The target was a flavin reductase-like domain-containing protein: MKEISWDEALEWGSPYPYVLAVTVDKDGRPNAIGLAWWTFCSWEPKMLAISVGRERYSHECLEACGEFVLCFPSEEQKEGAWLCGTKSGRKIDKFKEGGFKAVPSKKVTPPIIEGSTVAFECKVVNKVETGDHTLFIGEIVAIHGTPERLKHLYSIHYRKLVSIDCRGNYKYNL

The starting binder was a nanobody (VHH): DVQLVESGGGLVQPGGSLRLSCAASESTFSNYAAAWYRQGPGEQRELVAVIYGGGITAYADSVKGRFTISRDNAKNMVYLLMSNLRPEDTAVYYCNRVFKDPWGQGTQVTVSS

This is the structural model for those sequences.
């Protein structure tokens, strides 16, 4: 064992499930942010949390809207998904620039990204300041999936995306 | 206090077309995602189409490719162009901001031969 850097640890501890948090801004325009810092955090009621930098446009959208859709992008969506993690929604329409098609949500205002392997509609029920981020805790109020698109994207420390098929054969099937 | 008035409903033959209009009383309507809903006899109200800020649209699977939602923010108007109508499209159609109260009276669309 040896002492390593923060960046080495995040890279060597990869992959992380990559997700798109879809919101609407103050003008009702859809916006998305790509992130890997999220987790499920309750079984009953079903909840998850996303960690969003306070400088990101999506942070303002979450503060104002209180709703989001957490989409698990399929490998076909890799270009748009990457753009959402690297560009600001203040300067570009990430939903349009990412080439995403919208599907209406059942319970919340932000749209679902068509072709996501999984999508969770969430209502923010709590938030916690965590250094330069805010941890937004969302109750899951609807769940969607695309059975024909199960190759989900994973992040290697925001340096590349890889796809994993949850029904694929892998060397260590325990 | 937003007042919503739906119009343009009527009786139409299968395969026909109809354009619904929604007039809103306030200019702040353009700052919301706007939607058309419908409710058939004995059914729950269901979302049909949404138009978001910036012009992104979303449709229920049952109407995709046949219906087109649009808006004119200068006039505070939202439209639903319905094409290739089917008997199962028969319903009272409502416009609203997504998941907001109150509701207008709606406009009846009847598709019958």
């Amino acid at each position: 064992m040896k002492e390593i850097s923060w960046d080495e640890a995040l890279e060597w501890g990869s992959p992380y499930p990559y997700v798109l948090a879809v919101t609407v801004d103050k003008d009702g325009r859809p916006n998305a942010i790509g992130l890997a810092w999220w987790t499920f955090c309750s079984w009953e009621p079903k909840m998850l949390a996303i960690s969003v930098g306070r400088e990101r446009y999506s942070h303002e959208c979450l503060e104002a809207c209180g709703e989001f859709v957490l989409c698990f992008p399929s490998e076909e969506q890799k270009e748009g998904a990457w753009l959402c993690g690297t560009k600001s929604g203040r300067k570009i329409d990430k939903f349009k620039e990412g080439g995403f098609k919208a599907v209406p949500s059942k319970k919340v205002t932000p749209p679902i990204i068509e072709g996501s392997t999984v999508a969770f509609e969430c209502k923010v029920v709590n938030k916690v300041e965590t250094g330069d981020h805010t941890l937004f805790i969302g109750e899951i109020v609807a769940i969607h999936g695309t059975p024909e698109r199960l190759k989900h994207l994973y992040s290697i420390h925001y340096r590349k995306l890889v796809s994993i098929d949850c029904r694929g054969n892998y060397k260590y099937n325990l | 206090d937003v007042q919503l008035v739906e119009s343009g409903g009527g009786l139409v033959q299968p395969g026909g077309s109809l354009r619904l209009s929604c007039a809103a009383s306030e200019s702040t309507f353009s700052n919301y995602a706007a939607a058309w809903y419908r409710q058939g006899p004995g059914e729950q109200r269901e979302l049909v189409a949404v138009i978001y800020g910036g012009g992104i649209t979303a449709y229920a699977d049952s109407v995709k490719g046949r219906f087109t939602i649009s808006r004119d923010n200068a006039k505070n108007m939202v439209y639903l162009l319905m094409s290739n109508l089917r008997p199962e499209d028969t319903a009272v159609y409502y416009c609203n901001r997504v998941f907001k109260d109150p509701w207008g009276q709606g406009t009846q669309v009847t598709v019958s031969s």

The site took in the target's strand and loop residues from Val24 to Pro30, helical Phe95, and a long loop from Ala102 to Glu114. The binder's CDR2 lay across the target's Pro30, Phe95 and Pro104, CDR3 met target residues Lys106 to Thr109, and framework Lys64 formed a salt bridge with the target's Glu114. Numbering is sequential along each chain, with no antibody scheme applied. All structures and changes in binding described here were predicted, and none was measured.

## Round 1

With p.Gly53Ile, p.Ile56Asn, p.Ala58Leu and p.Phe99Leu, the binder's predicted grip on the target was far looser than before. No reliable bound arrangement emerged. The swaps had enlarged two small CDR2 residues, put a polar amide where the binder's Ile56 met the target's Pro30 and Phe95, and removed a ring from beside target residues Lys106 to Val108. Any of these could have contributed.

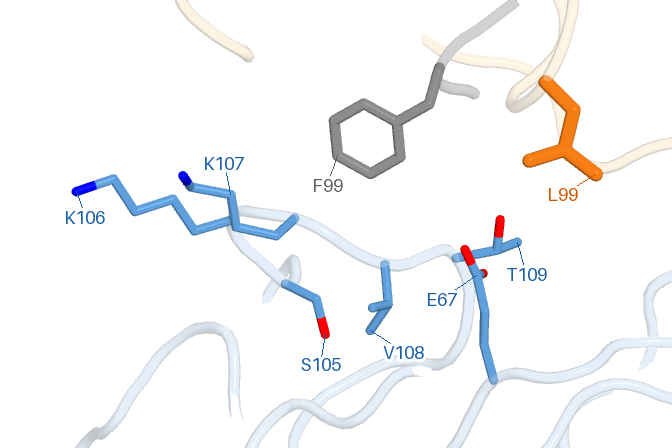
The p.Phe99Leu swap, overlaid on the earlier pose near target residues Ser105 to Thr109, with the old side chain gray, the new one orange and the target blue. These views use one predicted model apiece and draw its polar contacts as dashes; the description keeps to bonds found in a majority of the models.

## Round 2

The single swap p.Tyr52His rendered the binder far less potent in the prediction, with its placement uncertain. The binder's Tyr52 had rested against the target's Val24, Pro30 and Pro111 and hydrogen-bonded to the Thr109 backbone. Histidine, shorter and more polar, probably could not both cover that nonpolar patch and reach the backbone.

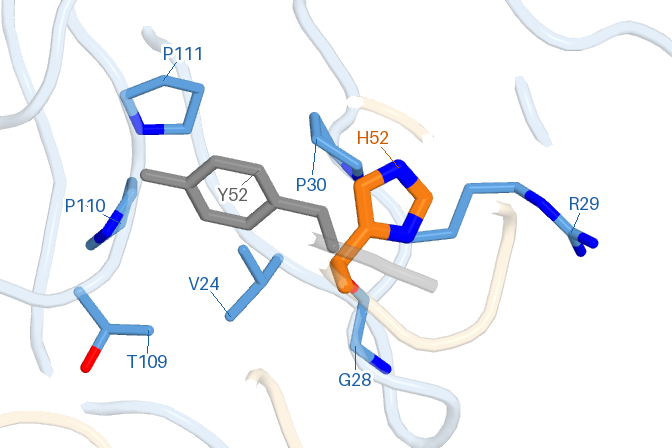
The p.Tyr52His swap, overlaid on the earlier pose among target Val24, Pro30, Thr109 and Pro111.

## Round 3

Together, p.Ile56Phe, p.Ala58Asn, p.Val98Arg and p.Phe99Gly likely disfavored complex formation, and heavily. The variant could not be placed with confidence. Glycine removed the side chain that had lain along target residues Lys106 to Val108, while arginine brought positive charge near those lysines. Both were plausible costs, inseparable from the two CDR2 swaps.

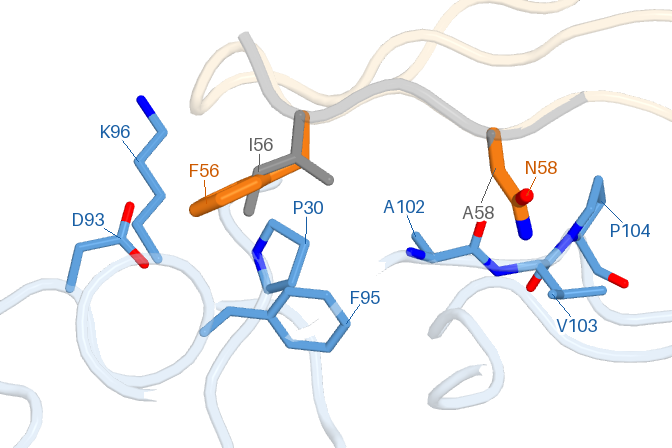
The p.Ile56Phe and p.Ala58Asn swaps, overlaid on the earlier pose near target Pro30, Phe95 and Ala102 to Pro104.

## Round 4

When the binder took on p.Ala33Val, its predicted engagement with the target was enhanced. In CDR1, Ala33 had only grazed the target's Thr109, whereas valine sat against both Thr109 and Gly28. The binder's Val50 also gained contact with the target's Pro104. The extra methyl groups probably filled a small gap, and this variant became the incumbent.

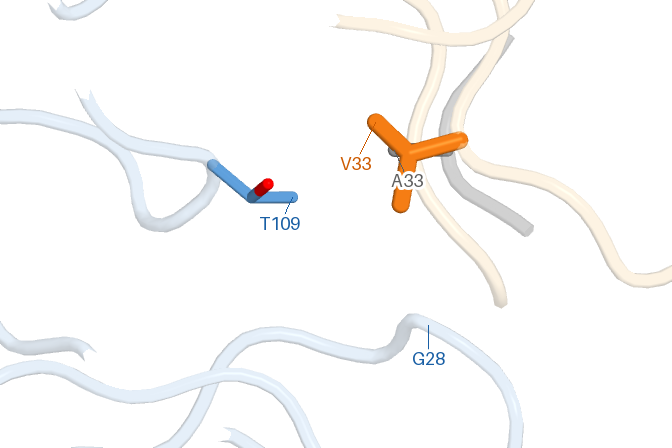
The p.Ala33Val swap beside target Gly28 and Thr109.

## Round 5

For p.Thr28Ser, p.Gly53Asn, p.Val98Ile and p.Phe99His, the computed call was: better. The binder's Asn53 kept glycine's backbone hydrogen bond to the target's Gly28, added a bond to the Asp27 backbone, and leaned on Gly28 and Arg29. In CDR3, Ile98 met the target's Thr109 more fully than valine had. His99 preserved phenylalanine's contacts with target residues Lys106 to Val108 while hydrogen-bonding to the backbone of Ser105 and Val108. The binder's residue 28 had no lasting contact in either form.

Polar side chains may have suited the exposed backbone of these loops, though no swap was tested alone. All four were carried forward.

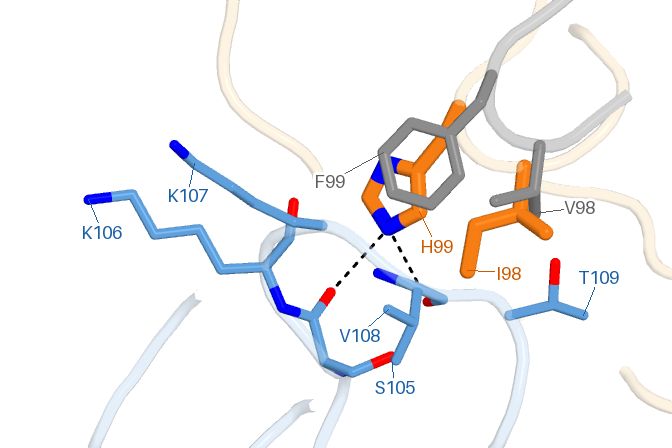
The p.Phe99His and p.Val98Ile swaps along target Ser105 to Thr109.

## Round 6

The p.Ala58Phe variant's modelled grip was far looser than the incumbent's, and its position on the target was unresolved. The binder's Ala58 had nestled against target Ala102, Val103 and Pro104. That close approach probably left no room for a ring.

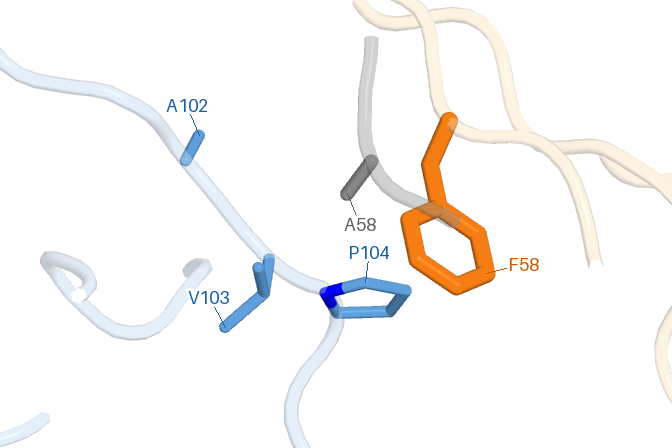
The p.Ala58Phe swap beside target Ala102, Val103 and Pro104.

## Round 7

Combining p.Tyr32Leu, p.Tyr52Asp, p.Tyr59Lys and p.Ile98Val rendered the binder much less potent by prediction, with no dependable complex. The binder's Tyr32 and Tyr59 had only brushed the target, and valine at 98 had been tolerated earlier. Suspicion therefore fell on aspartate at 52, a short, charged group facing the target's valine and prolines.

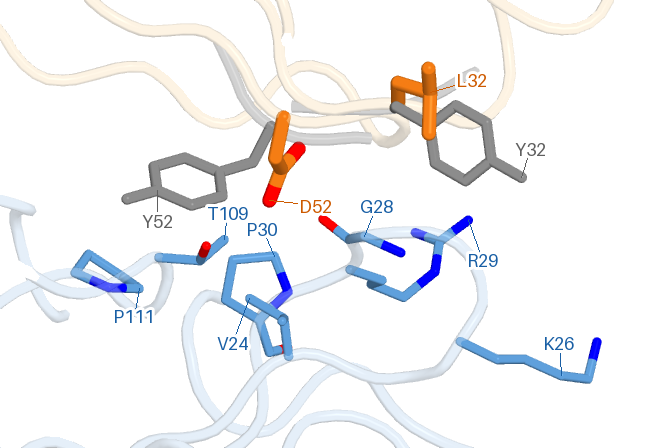
The p.Tyr52Asp and p.Tyr32Leu swaps, overlaid on the earlier pose near target Val24, Lys26, Pro30 and Pro111.

## Round 8

The swaps p.Val50Thr, p.Asn53Gly, p.Gly54Val and p.Ile56Val likely disfavored complex formation to a large degree. No clear binding mode remained. They removed the binder's Asn53 side chain from beside target Asp27 to Arg29 and shortened the residue covering target Pro30 and Phe95. Valine may also have strained the CDR2 turn, where Gly54 had made a backbone hydrogen bond to the target's Lys96.

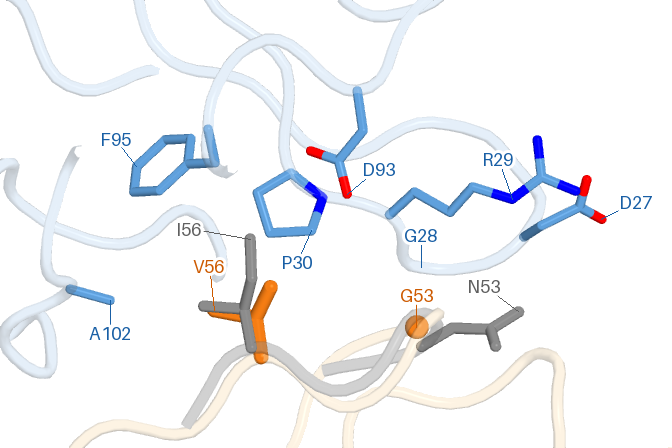
The p.Asn53Gly and p.Ile56Val swaps near target Asp27 to Pro30 and Phe95.

## Round 9

Once the binder took on p.Ser30Thr, p.Asn31Lys, p.Ala34Met and p.Ile56Leu, its expected engagement was enhanced. The binder's Leu56 stayed on target Pro30 and Phe95 but touched Ala102 in place of Lys96. Its Tyr52 gained the target's Pro110, while Gly54 lost its bond to Lys96. In CDR1, residues 30 and 34 made no sustained contact, and residue 31 still only skimmed the target's Asp27.

Leucine's different branching may have seated CDR2 better, although indirect CDR1 effects could not be excluded. This variant became the incumbent.

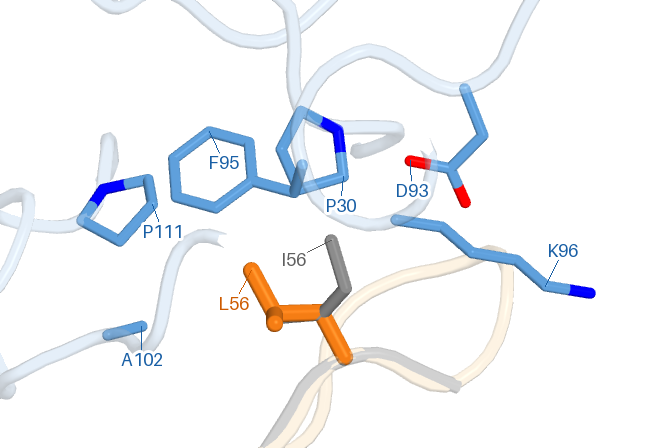
The p.Ile56Leu swap among target Pro30, Phe95, Lys96 and Ala102.

## Round 10

For p.Tyr32Gln, p.Val33Leu, p.Tyr52Arg and p.Tyr59Pro, the predicted call was: far worse. The variant had no well-defined placement. In the incumbent, Tyr32 lay against target Asp27 and Gly28, Val33 against Gly28 and Thr109, and Tyr52 against the proline-rich patch. All were changed at once, and proline may also have distorted the binder's backbone at 59.

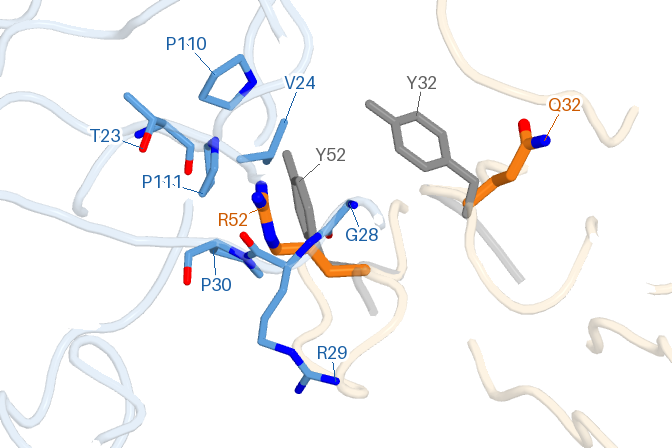
The p.Tyr52Arg and p.Tyr32Gln swaps, overlaid on the earlier pose near target Val24, Gly28, Pro30 and Pro111.

## Round 11

The p.Gly54Tyr variant's computed grip was looser than before. The new ring lay against the target's Arg29, which glycine had scarcely reached. However, the binder's Asn53 lost its packing against target Gly28 and Arg29, and Tyr52 lost Pro110. The added bulk apparently displaced useful neighboring contacts.

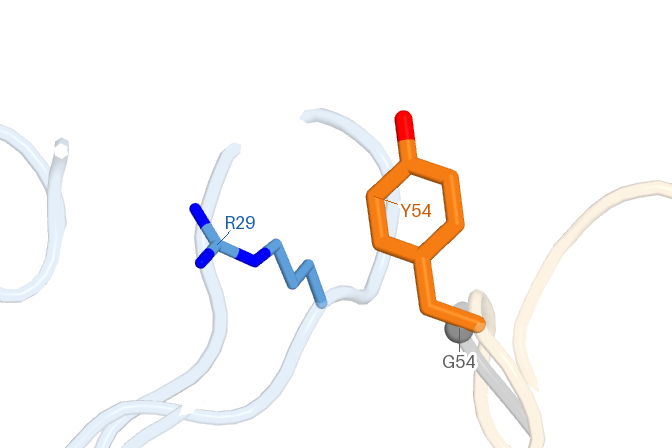
The p.Gly54Tyr swap beside target Arg29.

## Round 12

In the model, p.Leu56Tyr rendered the binder far less potent. Tyrosine kept target Pro30 and Phe95, gave up Ala102, and hydrogen-bonded to Asp93 and the Lys96 backbone. Elsewhere, the binder's Tyr32 came away from target Asp27 and Gly28, and Tyr52 from Pro110. The longer side chain probably shifted the binder, at a cost its new bonds did not repay.

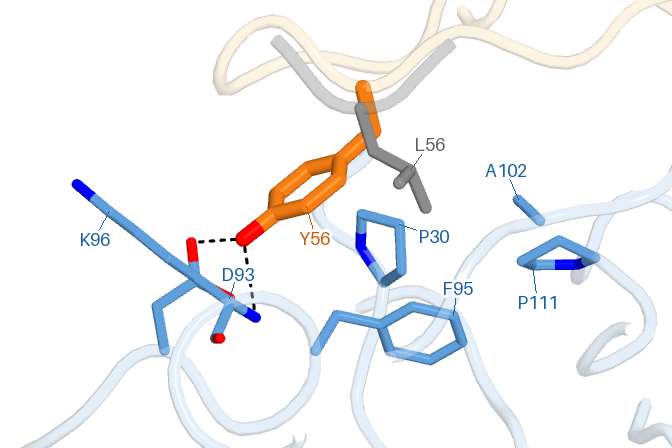
The p.Leu56Tyr swap among target Pro30, Asp93, Phe95 and Lys96.

## Round 13

The set p.Tyr52Thr, p.Gly54Leu, p.Thr57Ile and p.Tyr59Arg likely disfavored complex formation severely, leaving no credible docked structure. The binder's residues 54, 57 and 59 had made only glancing contacts. Threonine at 52 was probably too short to span target Val24, Pro30, Pro110 and Pro111, and leucine at 54 may have crowded the turn.

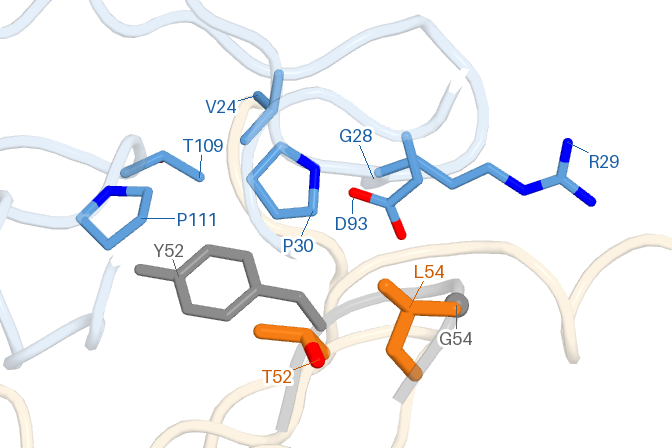
The p.Tyr52Thr and p.Gly54Leu swaps near target Val24, Arg29, Pro30 and Pro111.

## Round 14

When the binder took on p.Tyr52Lys, its predicted engagement was greatly impaired and its orientation uncertain. Lysine had the length to reach toward the target's Thr109 backbone, but offered a flexible, charged chain where a flat ring had met the prolines. Reach alone seemed insufficient.

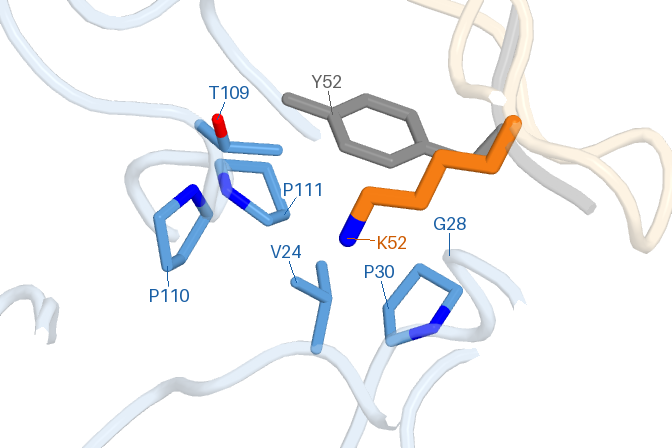
The p.Tyr52Lys swap, overlaid on the earlier pose among target Val24, Pro30 and Thr109 to Pro111.

## Round 15

For p.Val50Leu, p.Tyr52Ile, p.Gly54Leu and p.Ala58Tyr, the modelled call was: far worse. No trustworthy complex was obtained. Isoleucine kept the binder's position 52 nonpolar but lacked the ring and hydroxyl. The binder's Val50 and Ala58 had both touched the target's Pro104, so enlarging them may have added crowding.

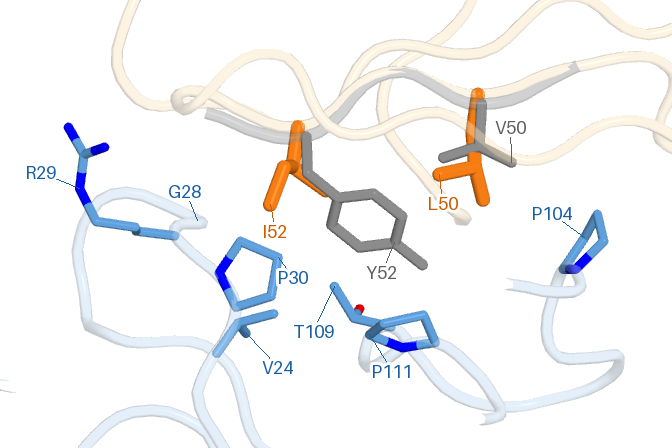
The p.Tyr52Ile and p.Val50Leu swaps, overlaid on the earlier pose near target Val24, Pro30, Pro104 and Pro111.

## Round 16

With p.Val50Phe, p.Tyr52Val, p.Asn53Glu and p.Tyr59Met, the expected grip was much looser, and the binder could not be reliably positioned. Valine offered less surface to the target's prolines than Tyr52 had. Glutamate put negative charge near the target's Asp27 and lacked asparagine's side-chain hydrogen-bond donor. The individual costs were unknown.

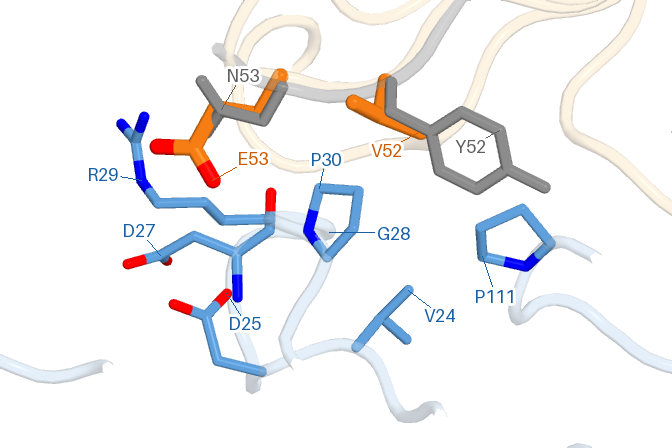
The p.Tyr52Val and p.Asn53Glu swaps, overlaid on the earlier pose near target Val24, Asp27, Pro30 and Pro111.

## Round 17

Together, p.Thr30Ser, p.Val33Ile, p.Leu56Ile and p.Ile98Val rendered the binder far less potent in the prediction. The binder's Ile33 kept target Gly28 but traded Thr109 for Val24, and Val98 only grazed Thr109. Ile56 returned from target Ala102 to Lys96, and the Gly54 bond to Lys96 reappeared. The binder's Tyr32 lost target Asp27 and Gly28, and Tyr52 lost Pro110, while residue 30 stayed out of steady contact.

Three swaps merely restored earlier residues, leaving Ile33 as the only new one. Weaker support around the target's Thr109 may have mattered, but the contacts did not fully explain so large a drop.

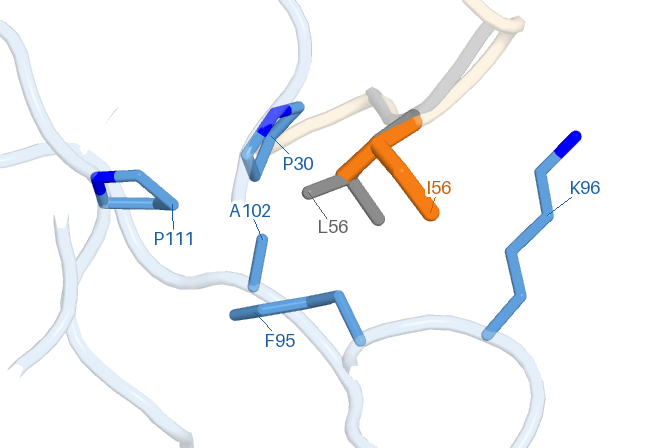
The p.Leu56Ile swap among target Pro30, Phe95, Lys96 and Ala102.

## The resulting design

The best design was the incumbent from round 9, carrying the swaps of rounds 4, 5 and 9. It was predicted to bind far better than the starting nanobody, with moderate confidence in the modelled interface.

Its sequence was: DVQLVESGGGLVQPGGSLRLSCAASESSFTKYVMAWYRQGPGEQRELVAVIYNGGLTAYADSVKGRFTISRDNAKNMVYLLMSNLRPEDTAVYYCNRIHKDPWGQGTQVTVSS

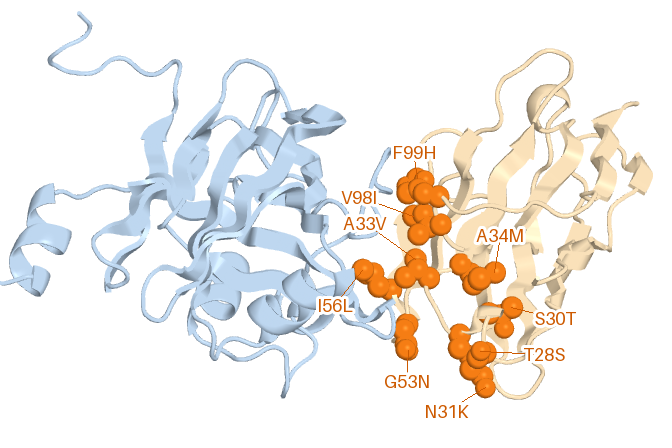
The whole final complex, with the target pale blue, the binder pale orange and side chains that differ from the start as orange spheres.

## What the target wanted

The predictions favored tyrosine at binder position 52, covering the target's Val24, Pro30, Pro110 and Pro111 and bonding to the Thr109 backbone. Every variant that replaced it fared far worse, including histidine and lysine as single swaps.

Around it, they favored modest nonpolar side chains on the binder: valine at 33 against target Gly28 and Thr109, leucine at 56 against Pro30 and Phe95, alanine at 58 against Ala102 to Pro104, and isoleucine at 98 against Thr109. Toward the target's loop backbones, they favored hydrogen-bonding side chains, with asparagine at 53 and histidine at 99. Of the introduced residues, only Val33 was shown to help alone. The binder's Leu47 and Val50 supported target Pro104, and its Lys64 retained the salt bridge to Glu114.

The predictions argued against bulky rings at binder positions 54, 56 and 58. At 54 and 56, new local contacts came with losses elsewhere, so the preferred side chains were those that fitted without disturbing the rest of the interface.